# Mutating a minibinder against a STAS domain

The starting design is a 91-residue minibinder whose second and third helices lie against a mostly helical patch of a STAS domain-containing protein from an Acidobacteriota bacterium. All structures and binding effects here are predicted, not measured.

Target: MSRQDKERKLRLSLETRVTEDVTVICCKGRIAYGAEAAALSGEFAELAPQIRRVVIDLTGVELIDAAGLGALISVALTAQASQCSVTLAAPGGLIRQLLELTRLTSVFELYPTLDAATVASRGQAA

Starting design: MSWEELVDEFRRLMEEARREVRRIAEEGGDDADARIRRVFDEAMRHNARAEEEREEFDEEDREKAYYGIDRHGLRFLVTVAEVMAERRKRN

Co-folded model of the target and the binder:
């Protein structure tokens, strides 16, 4: 049983799916706090050597703090080293503004829907 | 240690990390990306440690420490993002 502190806040839930040659990491909850944010970057680091196209689906993401942005930058650094394409999909309005203000839109391609990101990801296989 | 002291120590560490990332980017070289990654990883370890230490405060001070840690962490992360973007455009 987890401690009550762990249950006081919605944590991060990650689900990975492969559709054709695109891997989708579905994020739900908060990409925040050290250990939970690290789960995203850790899962990506395990997958990156074996895959070429990843979409990170932000549809269910309610909050990203500095640790969460750090996890996204860690993803970008790993993707660069592994020649893996990563796109971000479907952030809510506040999350999108945060990504723009923090310049992560210069690091990641961002699409308003999962479908658009998936199509764009497949088109980048040059 | 007070929450103000924790945040101020974290601020100094992040400012040092920002300067180091910029120095590495200016120097360049085949190993620049790996060096930036190492500075980034150490900065994230400092963030994780600061988050653990703030849990020793009562709830009011914990919230203040969280905000301060988040703010200075964000400034470092923006610097890393800027450097990554600039390095992509240099060629």
């Amino acid at each position: 049983m987890s401690r009550q502190d762990k249950e006081r806040k919605l944590r991060l839930s990650l689900e990975t799916r492969v559709t054709e040659d695109v891997t989708v990491i579905c994020c739900k909850g908060r990409i925040a706090y050290g250990a939970e944010a690290a789960a995203l970057s850790g899962e990506f680091a395990e997958l990156a050597p074996q895959i070429r196209r990843v979409v990170i689906d932000l549809t269910g993401v309610e909050l990203i703090d500095a640790a969460g942005l750090g996890a996204l930058i860690s993803v970008a650094l790993t993707a660069q080293a592994s020649q893996c394409s990563v796109t971000l999909a479907a952030p809510g309005g506040l999350i999108r503004q945060l990504l723009e203000l923090t310049r992560l839109t210069s690091v990641f391609e961002l699409y308003p829907t999962l479908d658009a990101a998936t199509v764009a990801s497949r088109g980048q296989a040059a | 240690m007070s929450w103000e002291e924790l945040v101020d120590e974290f601020r100094r560490l992040m400012e040092e990390a920002r300067r180091e990332v910029r120095r590495i980017a200016e120097e360049g070289g085949d190993d620049a990306d790996a060096r930036i990654r190492r500075v980034f990883d150490e900065a994230m370890r400092h963030n994780a440690r600061a988050e653990e230490e703030r849990e020793e405060f009562d709830e009011e001070d914990r919230e203040k420490a969280y905000y301060g840690i988040d703010r200075h962490g964000l400034r470092f992360l923006v610097t890393v993002a800027e450097v990554m973007a600039e390095r992509r455009k240099r060629n």

The binder's Phe40, Leu77 and Met84 cover the target helix running from Ala66 to Gln80. Nearby, binder Tyr66 hydrogen-bonds to target Asp65, and binder Glu82 forms a salt bridge with target Arg103. Below, residues are the binder's unless labelled as the target's. Each step starts from the best design so far and is compared with it.

## Step 1: p.Glu82Ser+p.Arg88Gln

Problem: What follows from neutralizing two charges on helix 3?

Solution: The modelled interface holds steady, and the starting design stays. Ser82 gives up the salt bridge to target Arg103, and Gln88 loses the hydrogen bonds to the backbone of target Ser106 and Val107. These links appear dispensable.

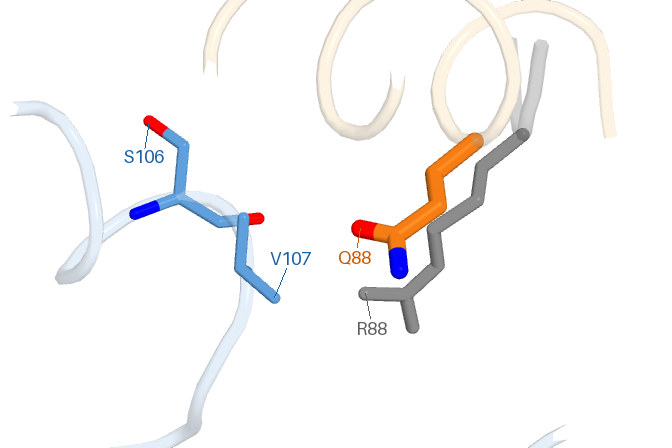
p.Arg88Gln beside target Ser106 and Val107, with the old side chain gray, the new one orange and target residues blue. These views use one predicted model apiece and draw its polar contacts as dashes; the text counts only contacts that most of the models share.

## Step 2: p.Arg37His+p.Val78Ala

Problem: How do two shorter side chains fare?

Solution: The modelled interface deteriorates. His37 still rests on target Leu77 but lacks arginine's hydrogen bond to target Thr78, while Ala78 hardly reaches target Thr102. Either loss could contribute.

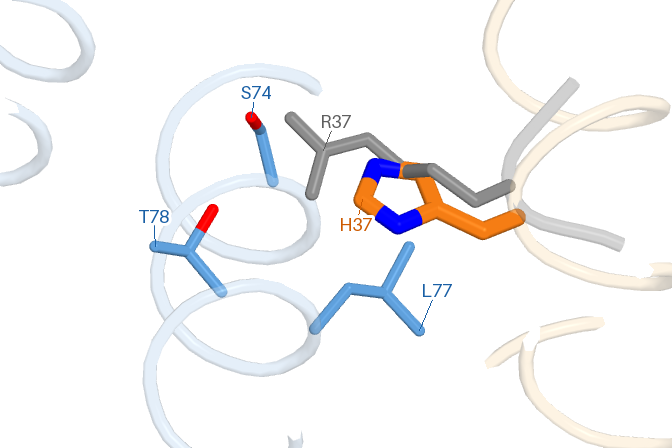
p.Arg37His with target Ser74, Leu77 and Thr78.

## Step 3: p.Phe40Leu+p.Arg54Lys+p.Arg62Ser+p.Ala81Gly

Problem: What do these mutations across both helices do?

Solution: The modelled interface deteriorates sharply, leaving no reliable pose. Leucine replaces the ring that covered target Gly70, Ile73, Ser74 and Leu77, and glycine may loosen helix 3 beside target Arg103. The two arginines had little target contact to lose.

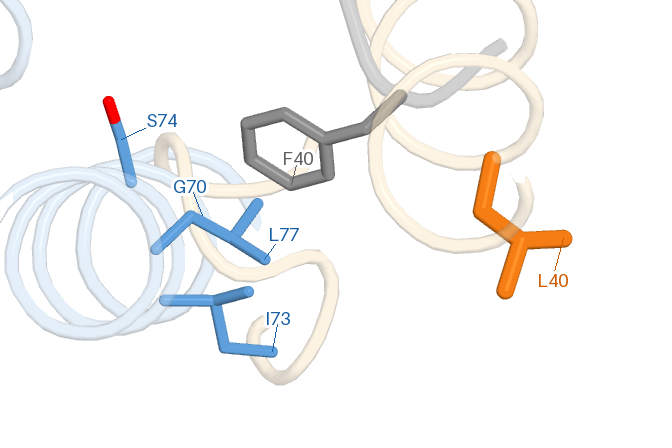
p.Phe40Leu, overlaid on the earlier pose, with target Gly70, Ile73, Ser74 and Leu77.

## Step 4: p.Arg37Met+p.Glu51Gln+p.Leu74Ile+p.Met84Tyr

Problem: What happens with fewer charges and an added ring?

Solution: Together they make the modelled interface deteriorate. Tyr84 hydrogen-bonds to target Gln80 but leaves target Ala76. Met37 and Gln51 lose hydrogen bonds to target Thr78 and Gly34, respectively, which Ile74's new contact with target Ala66 apparently cannot offset.

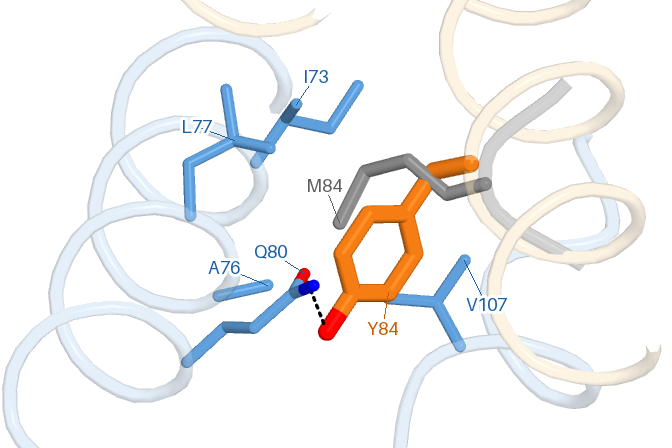
p.Met84Tyr with target Ala76, Leu77, Gln80 and Val107.

## Step 5: p.Met44Gln+p.Leu74Met

Problem: What if helix 2 loses a methionine and helix 3 gains one?

Solution: The modelled interface improves, and both mutations are carried forward. Leu74 only grazed target Ala66, Leu69 and Thr102, whereas Met74 packs against all three, probably because its unbranched chain reaches farther. Gln44, like its predecessor, just brushes target Gly70. Neither mutation is tested alone.

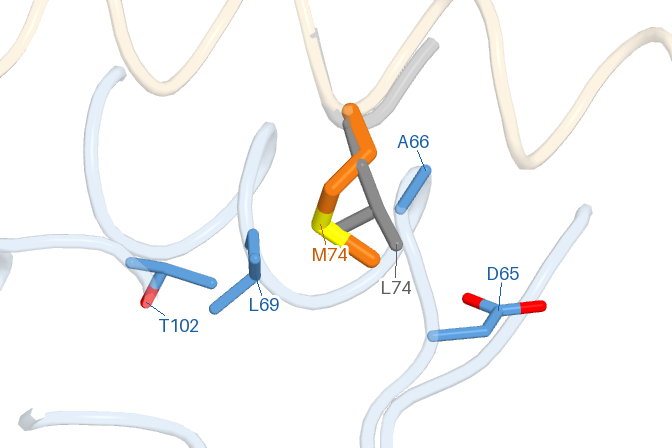
p.Leu74Met with target Ala66, Leu69 and Thr102.

## Step 6: p.Glu51Tyr+p.Ala81Phe

Problem: How are two new aromatic rings received?

Solution: The modelled interface deteriorates greatly. Phe81 reaches target Ile73, Thr102, Leu104 and Val107, but its neighbours Glu82 and Ala85 lose their packing, suggesting crowding. Tyr51 trades the bond to target Gly34 for contact with target Tyr33, which Tyr66 no longer covers.

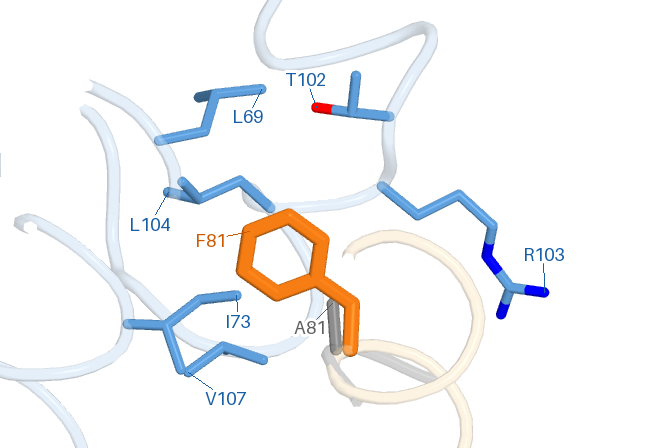
p.Ala81Phe with target Ile73, Thr102, Leu104 and Val107.

## Step 7: p.Asn47Thr+p.Glu51Leu+p.Glu55Asp+p.Ala81Lys

Problem: What comes of three mutations on helix 2 and a lysine on helix 3?

Solution: A large deterioration of the modelled interface follows. Lys81 puts positive charge beside target Arg103, a likely repulsion, and Glu82's salt bridge disappears. Asp55 also drops a salt bridge to target Arg8, and Leu51 cannot hydrogen-bond to target Gly34.

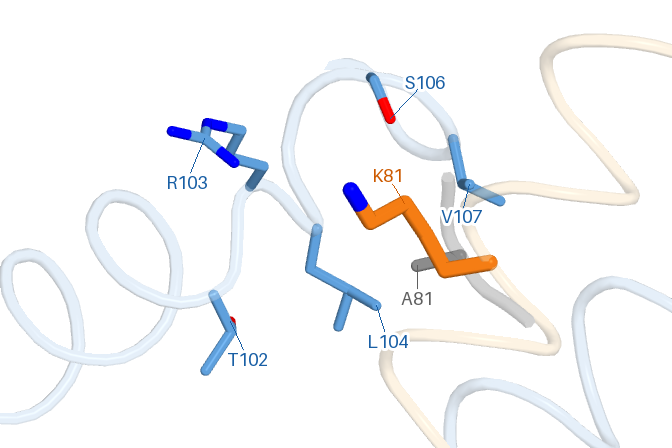
p.Ala81Lys with target Arg103 and Val107.

## Step 8: p.Glu51Arg+p.Glu82Lys

Problem: What does reversing two negative charges do?

Solution: The modelled interface deteriorates. Lys82 faces target Arg103 with a like charge, Arg51 loses the bond to target Gly34, and Tyr66 releases target Asp65. Given step 1, repulsion seems a likelier cost than the missing salt bridge.

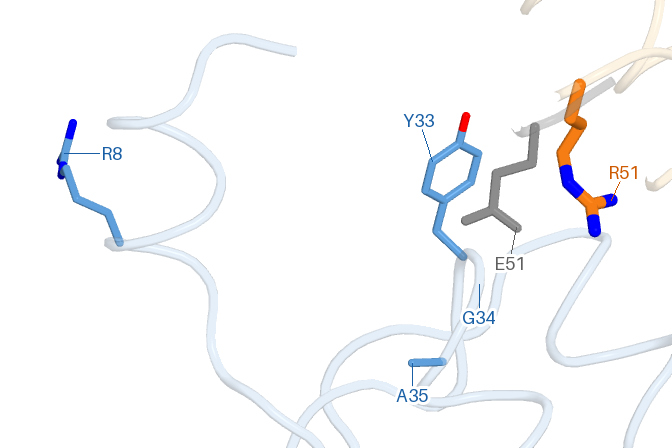
p.Glu51Arg with target Arg8, Tyr33 and Gly34.

## Step 9: p.Glu51Pro+p.Glu55Leu+p.Leu77Met+p.Met84Phe

Problem: How does this nonpolar set fare?

Solution: No dependable pose remains, and the modelled interface deteriorates severely. Proline may distort helix 2, and the glutamates' links to target Gly34 and Arg8 are removed. Two side chains covering the target's central helix change too, so the cause is unresolved.

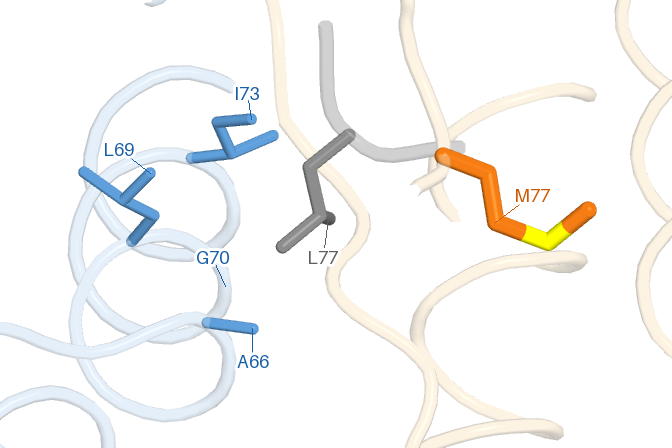
p.Leu77Met, overlaid on the earlier pose, with target Ala66, Leu69, Gly70 and Ile73.

## Step 10: p.Arg37Ala+p.Arg54Glu+p.Arg62His+p.Met74Leu

Problem: What if three arginines go and leucine returns?

Solution: The modelled interface deteriorates markedly, with no trustworthy pose. Ala37 removes the long chain that lay on target Leu77, and Leu74 presumably gives back methionine's packing. The starting design docked with leucine there, so that reversal is unlikely to explain everything.

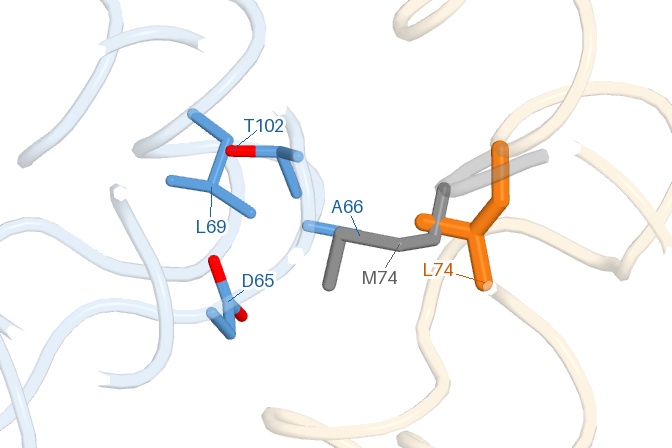
p.Met74Leu with target Ala66, Leu69 and Thr102.

## Step 11: p.Asp33Gly+p.Arg37Glu+p.Phe40Tyr+p.Ala81Pro

Problem: What happens when glycine and proline arrive with an acid and a phenol?

Solution: The modelled interface deteriorates drastically, and placement becomes uncertain. Glycine and proline both tend to destabilize helices. Gly33 also cannot keep aspartate's bond to target Gln80, and Tyr40 adds a hydroxyl to a ring already against the target helix.

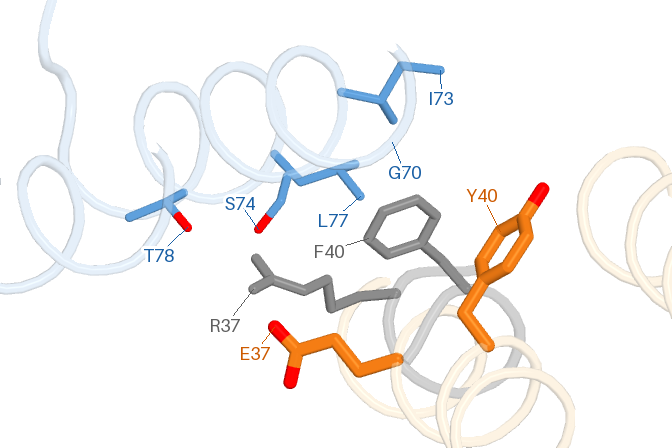
p.Phe40Tyr and p.Arg37Glu, overlaid on the earlier pose, with target Ile73, Ser74, Leu77 and Thr78.

## Step 12: p.Arg37Ala+p.Glu55Lys+p.Ala85Val+p.Arg88Leu

Problem: How do three aliphatic side chains and a charge reversal perform?

Solution: The modelled interface deteriorates steeply. Ala37 scarcely meets target Leu77, Lys55 forfeits the salt bridge to target Arg8, and Leu88 loses its hold on target Ser106 and Val107. Val85 keeps its contact, but Met84 leaves target Ala76. The losses may be cumulative.

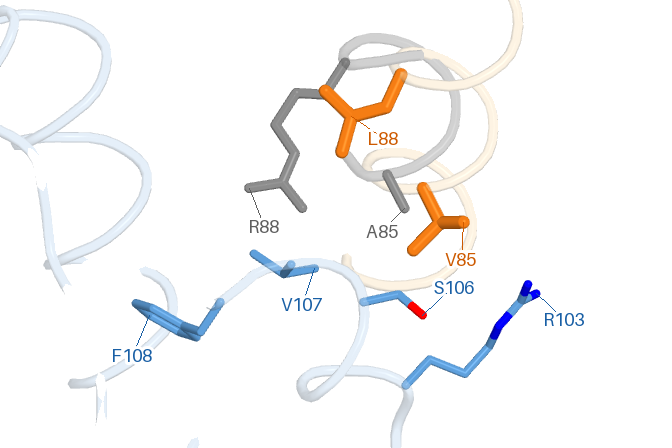
p.Arg88Leu and p.Ala85Val with target Ser106 and Val107.

## Step 13: p.Asp33Tyr+p.Glu51Trp+p.Leu77Phe+p.Glu82Asp

Problem: What do three rings and a shorter acid achieve?

Solution: Here the modelled interface deteriorates. Tyr33 and Trp51 replace hydrogen bonds with packing, on target Gln80 and Tyr33 respectively. Phe77 loses target Ile73, while Asp82 keeps the salt bridge. The added bulk apparently fails to repay the losses.

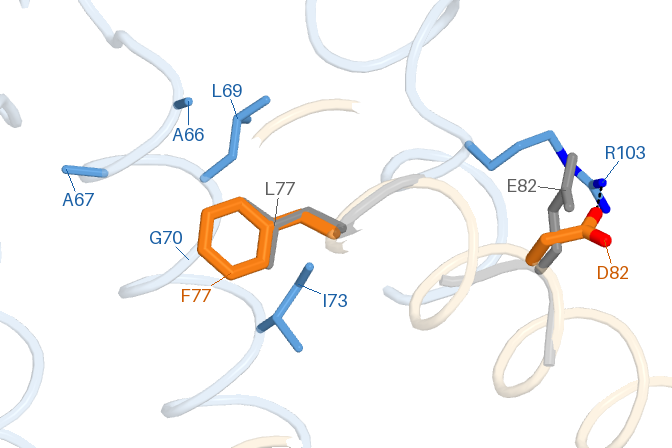
p.Leu77Phe and p.Glu82Asp with target Ala66, Leu69, Gly70, Ile73 and Arg103.

## Step 14: p.Arg37Thr+p.Glu55Thr+p.Tyr66Gly+p.Met84Glu

Problem: What follows from three truncations and a new acid?

Solution: The modelled interface deteriorates heavily, and no convincing pose emerges. Gly66 removes the ring that met target Tyr33 and Asp65. Glu84 brings charge to where methionine covered target Ala76, Leu77 and Val107, probably a poor match for that nonpolar patch.

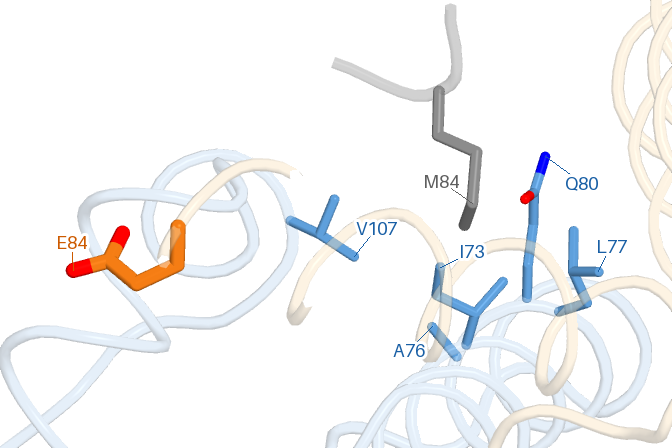
p.Met84Glu, overlaid on the earlier pose, with target Ala76, Leu77 and Val107.

## Step 15: p.Phe40His+p.Glu51Asp+p.Val78Ala+p.Ala81Ser

Problem: How does this more polar combination fare?

Solution: The modelled interface improves, and all four mutations are kept. His40 preserves phenylalanine's packing and adds hydrogen bonds to target Ser74 and the Gly70 backbone. Ser81 bonds to the backbone of target Thr102, on which Ala78 still packs. Gln44 now bonds to the backbone of target Ala67, and Met74 reaches target Leu98, although Asp51 loses the bond to target Gly34. Compact hydrogen-bond donors plausibly suit this surface, but no single mutation can be credited.

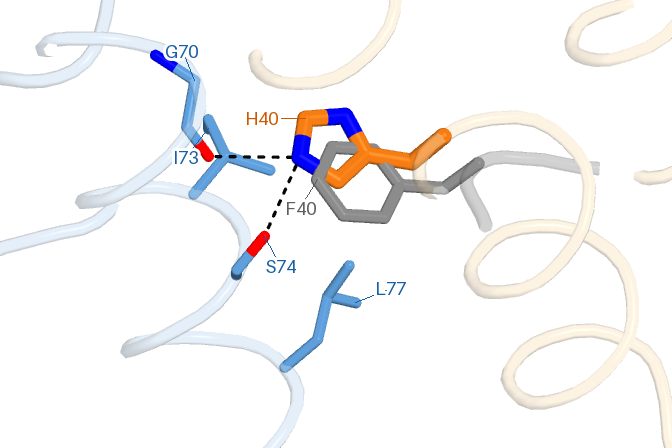
p.Phe40His with target Gly70, Ile73, Ser74 and Leu77.

## Step 16: p.Leu77Trp+p.Glu82Ala

Problem: What if one side chain grows while another shrinks?

Solution: The modelled interface is essentially unchanged, so the step 15 design stays. Trp77 regains contact with target Ile73, which leucine lost in that step, while Ala82 surrenders the salt bridge. Gln44 switches its bond to target Ser74. Gains and losses may cancel.

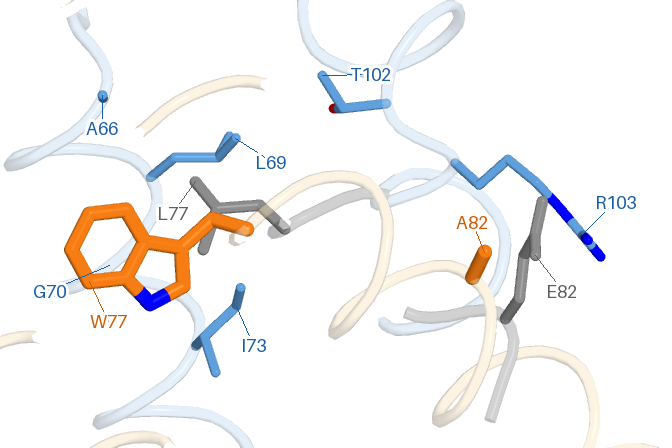
p.Leu77Trp and p.Glu82Ala with target Leu69, Gly70, Ile73 and Arg103.

## Step 17: p.Ser81Thr+p.Ala85Gly

Problem: What does adding one methyl group and removing another do?

Solution: It makes the modelled interface deteriorate. Thr81 keeps the bond to target Thr102 and touches more residues, but Met74 and Ala78 both lose their packing on that threonine, and Met74 leaves target Leu98. The branch may push helix 3 outward, or Gly85 may weaken it.

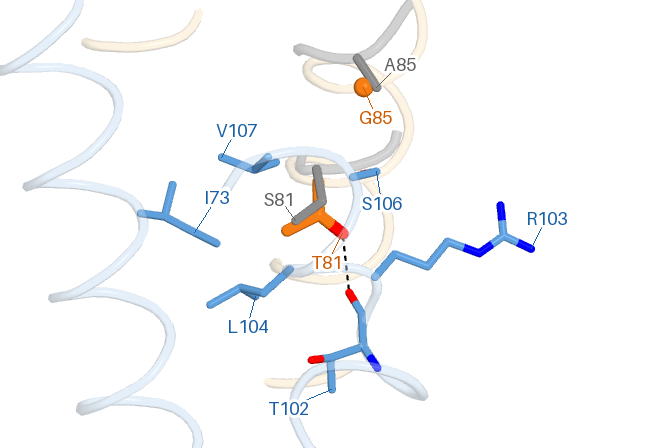
p.Ser81Thr and p.Ala85Gly with target Thr102, Arg103, Leu104 and Ser106.

## Step 18: p.Asp51Glu+p.Tyr66Trp+p.Leu77Lys+p.Met84Tyr

Problem: How do four larger side chains fit?

Solution: The modelled interface deteriorates substantially. Lys77 brings charge against target Leu69 and Ile73, probably at a desolvation cost. Tyr84 again bonds to target Gln80 but abandons target Ile73 and Ala76. Trp66 retains tyrosine's contacts, and Glu51 rests on target Tyr33.

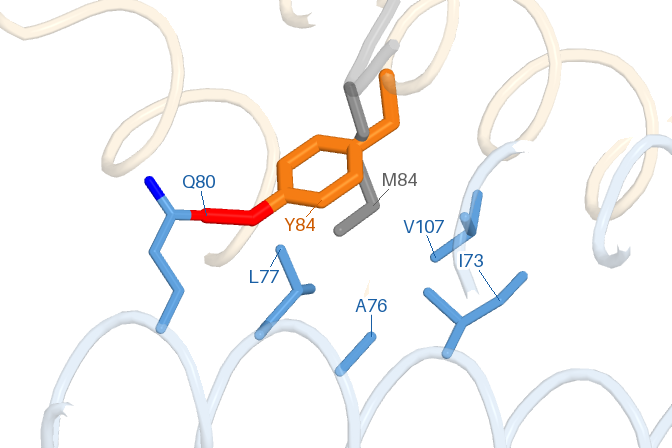
p.Met84Tyr with target Ile73, Ala76, Leu77, Gln80 and Val107.

## Step 19: p.His40Gln+p.Met74Ile+p.Ser81Lys+p.Ala85His

Problem: What results from replacing three acquired residues and an alanine?

Solution: The modelled interface deteriorates profoundly, without a credible pose. Gln40 lacks the ring that covered the target helix, Ile74 probably lacks methionine's reach, and Lys81 would again bring positive charge near target Arg103. Their individual effects cannot be separated.

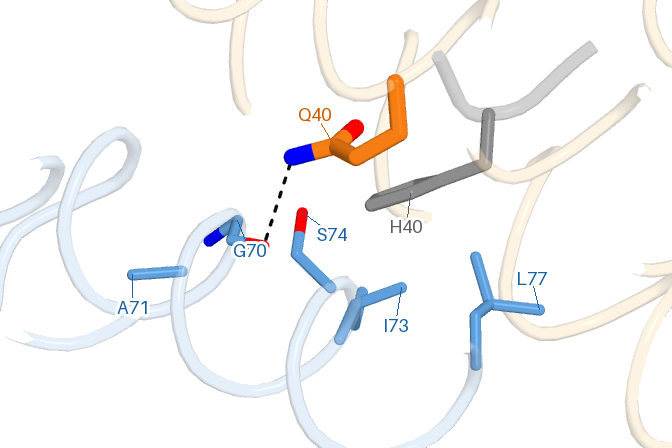
p.His40Gln with target Gly70, Ile73, Ser74 and Leu77.

## What this target wants

The best design overall comes from step 15 and carries p.Phe40His+p.Met44Gln+p.Glu51Asp+p.Leu74Met+p.Val78Ala+p.Ala81Ser. Its modelled interface is confidently placed and greatly improved over the start.

Final design: MSWEELVDEFRRLMEEARREVRRIAEEGGDDADARIRRVHDEAQRHNARADEEREEFDEEDREKAYYGIDRHGMRFLATVSEVMAERRKRN

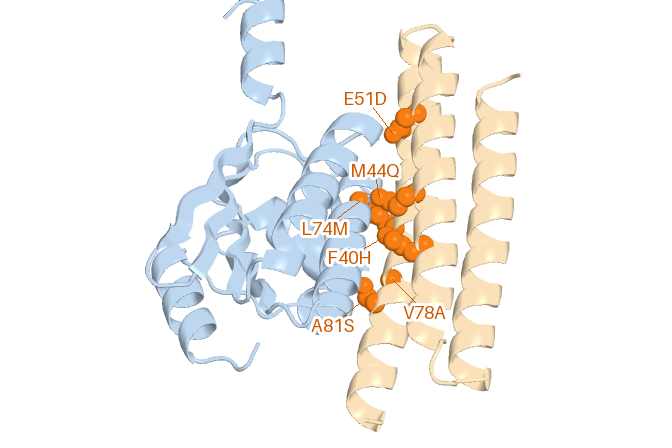
The final complex, with the target pale blue, the binder pale orange and the mutated side chains as orange spheres.

The predictions favor a hydrogen-bonding ring at binder position 40 against target Gly70 and Ser74, supported by Gln44. They favor flexible methionines at 74, reaching target Leu69, Leu98 and Thr102, and at 84, covering target Ala76, Leu77 and Val107. Position 77 suits a hydrophobic side chain, and 81 a small donor for the target Thr102 backbone. Arg37 and Tyr66 are worth keeping, while Glu82's salt bridge seems optional.

Since the mutations come in groups, the cautions are inferences: the predictions disfavor bulk at 81, positive charge near target Arg103, charge at 77 or 84, and glycine or proline within the binding helices.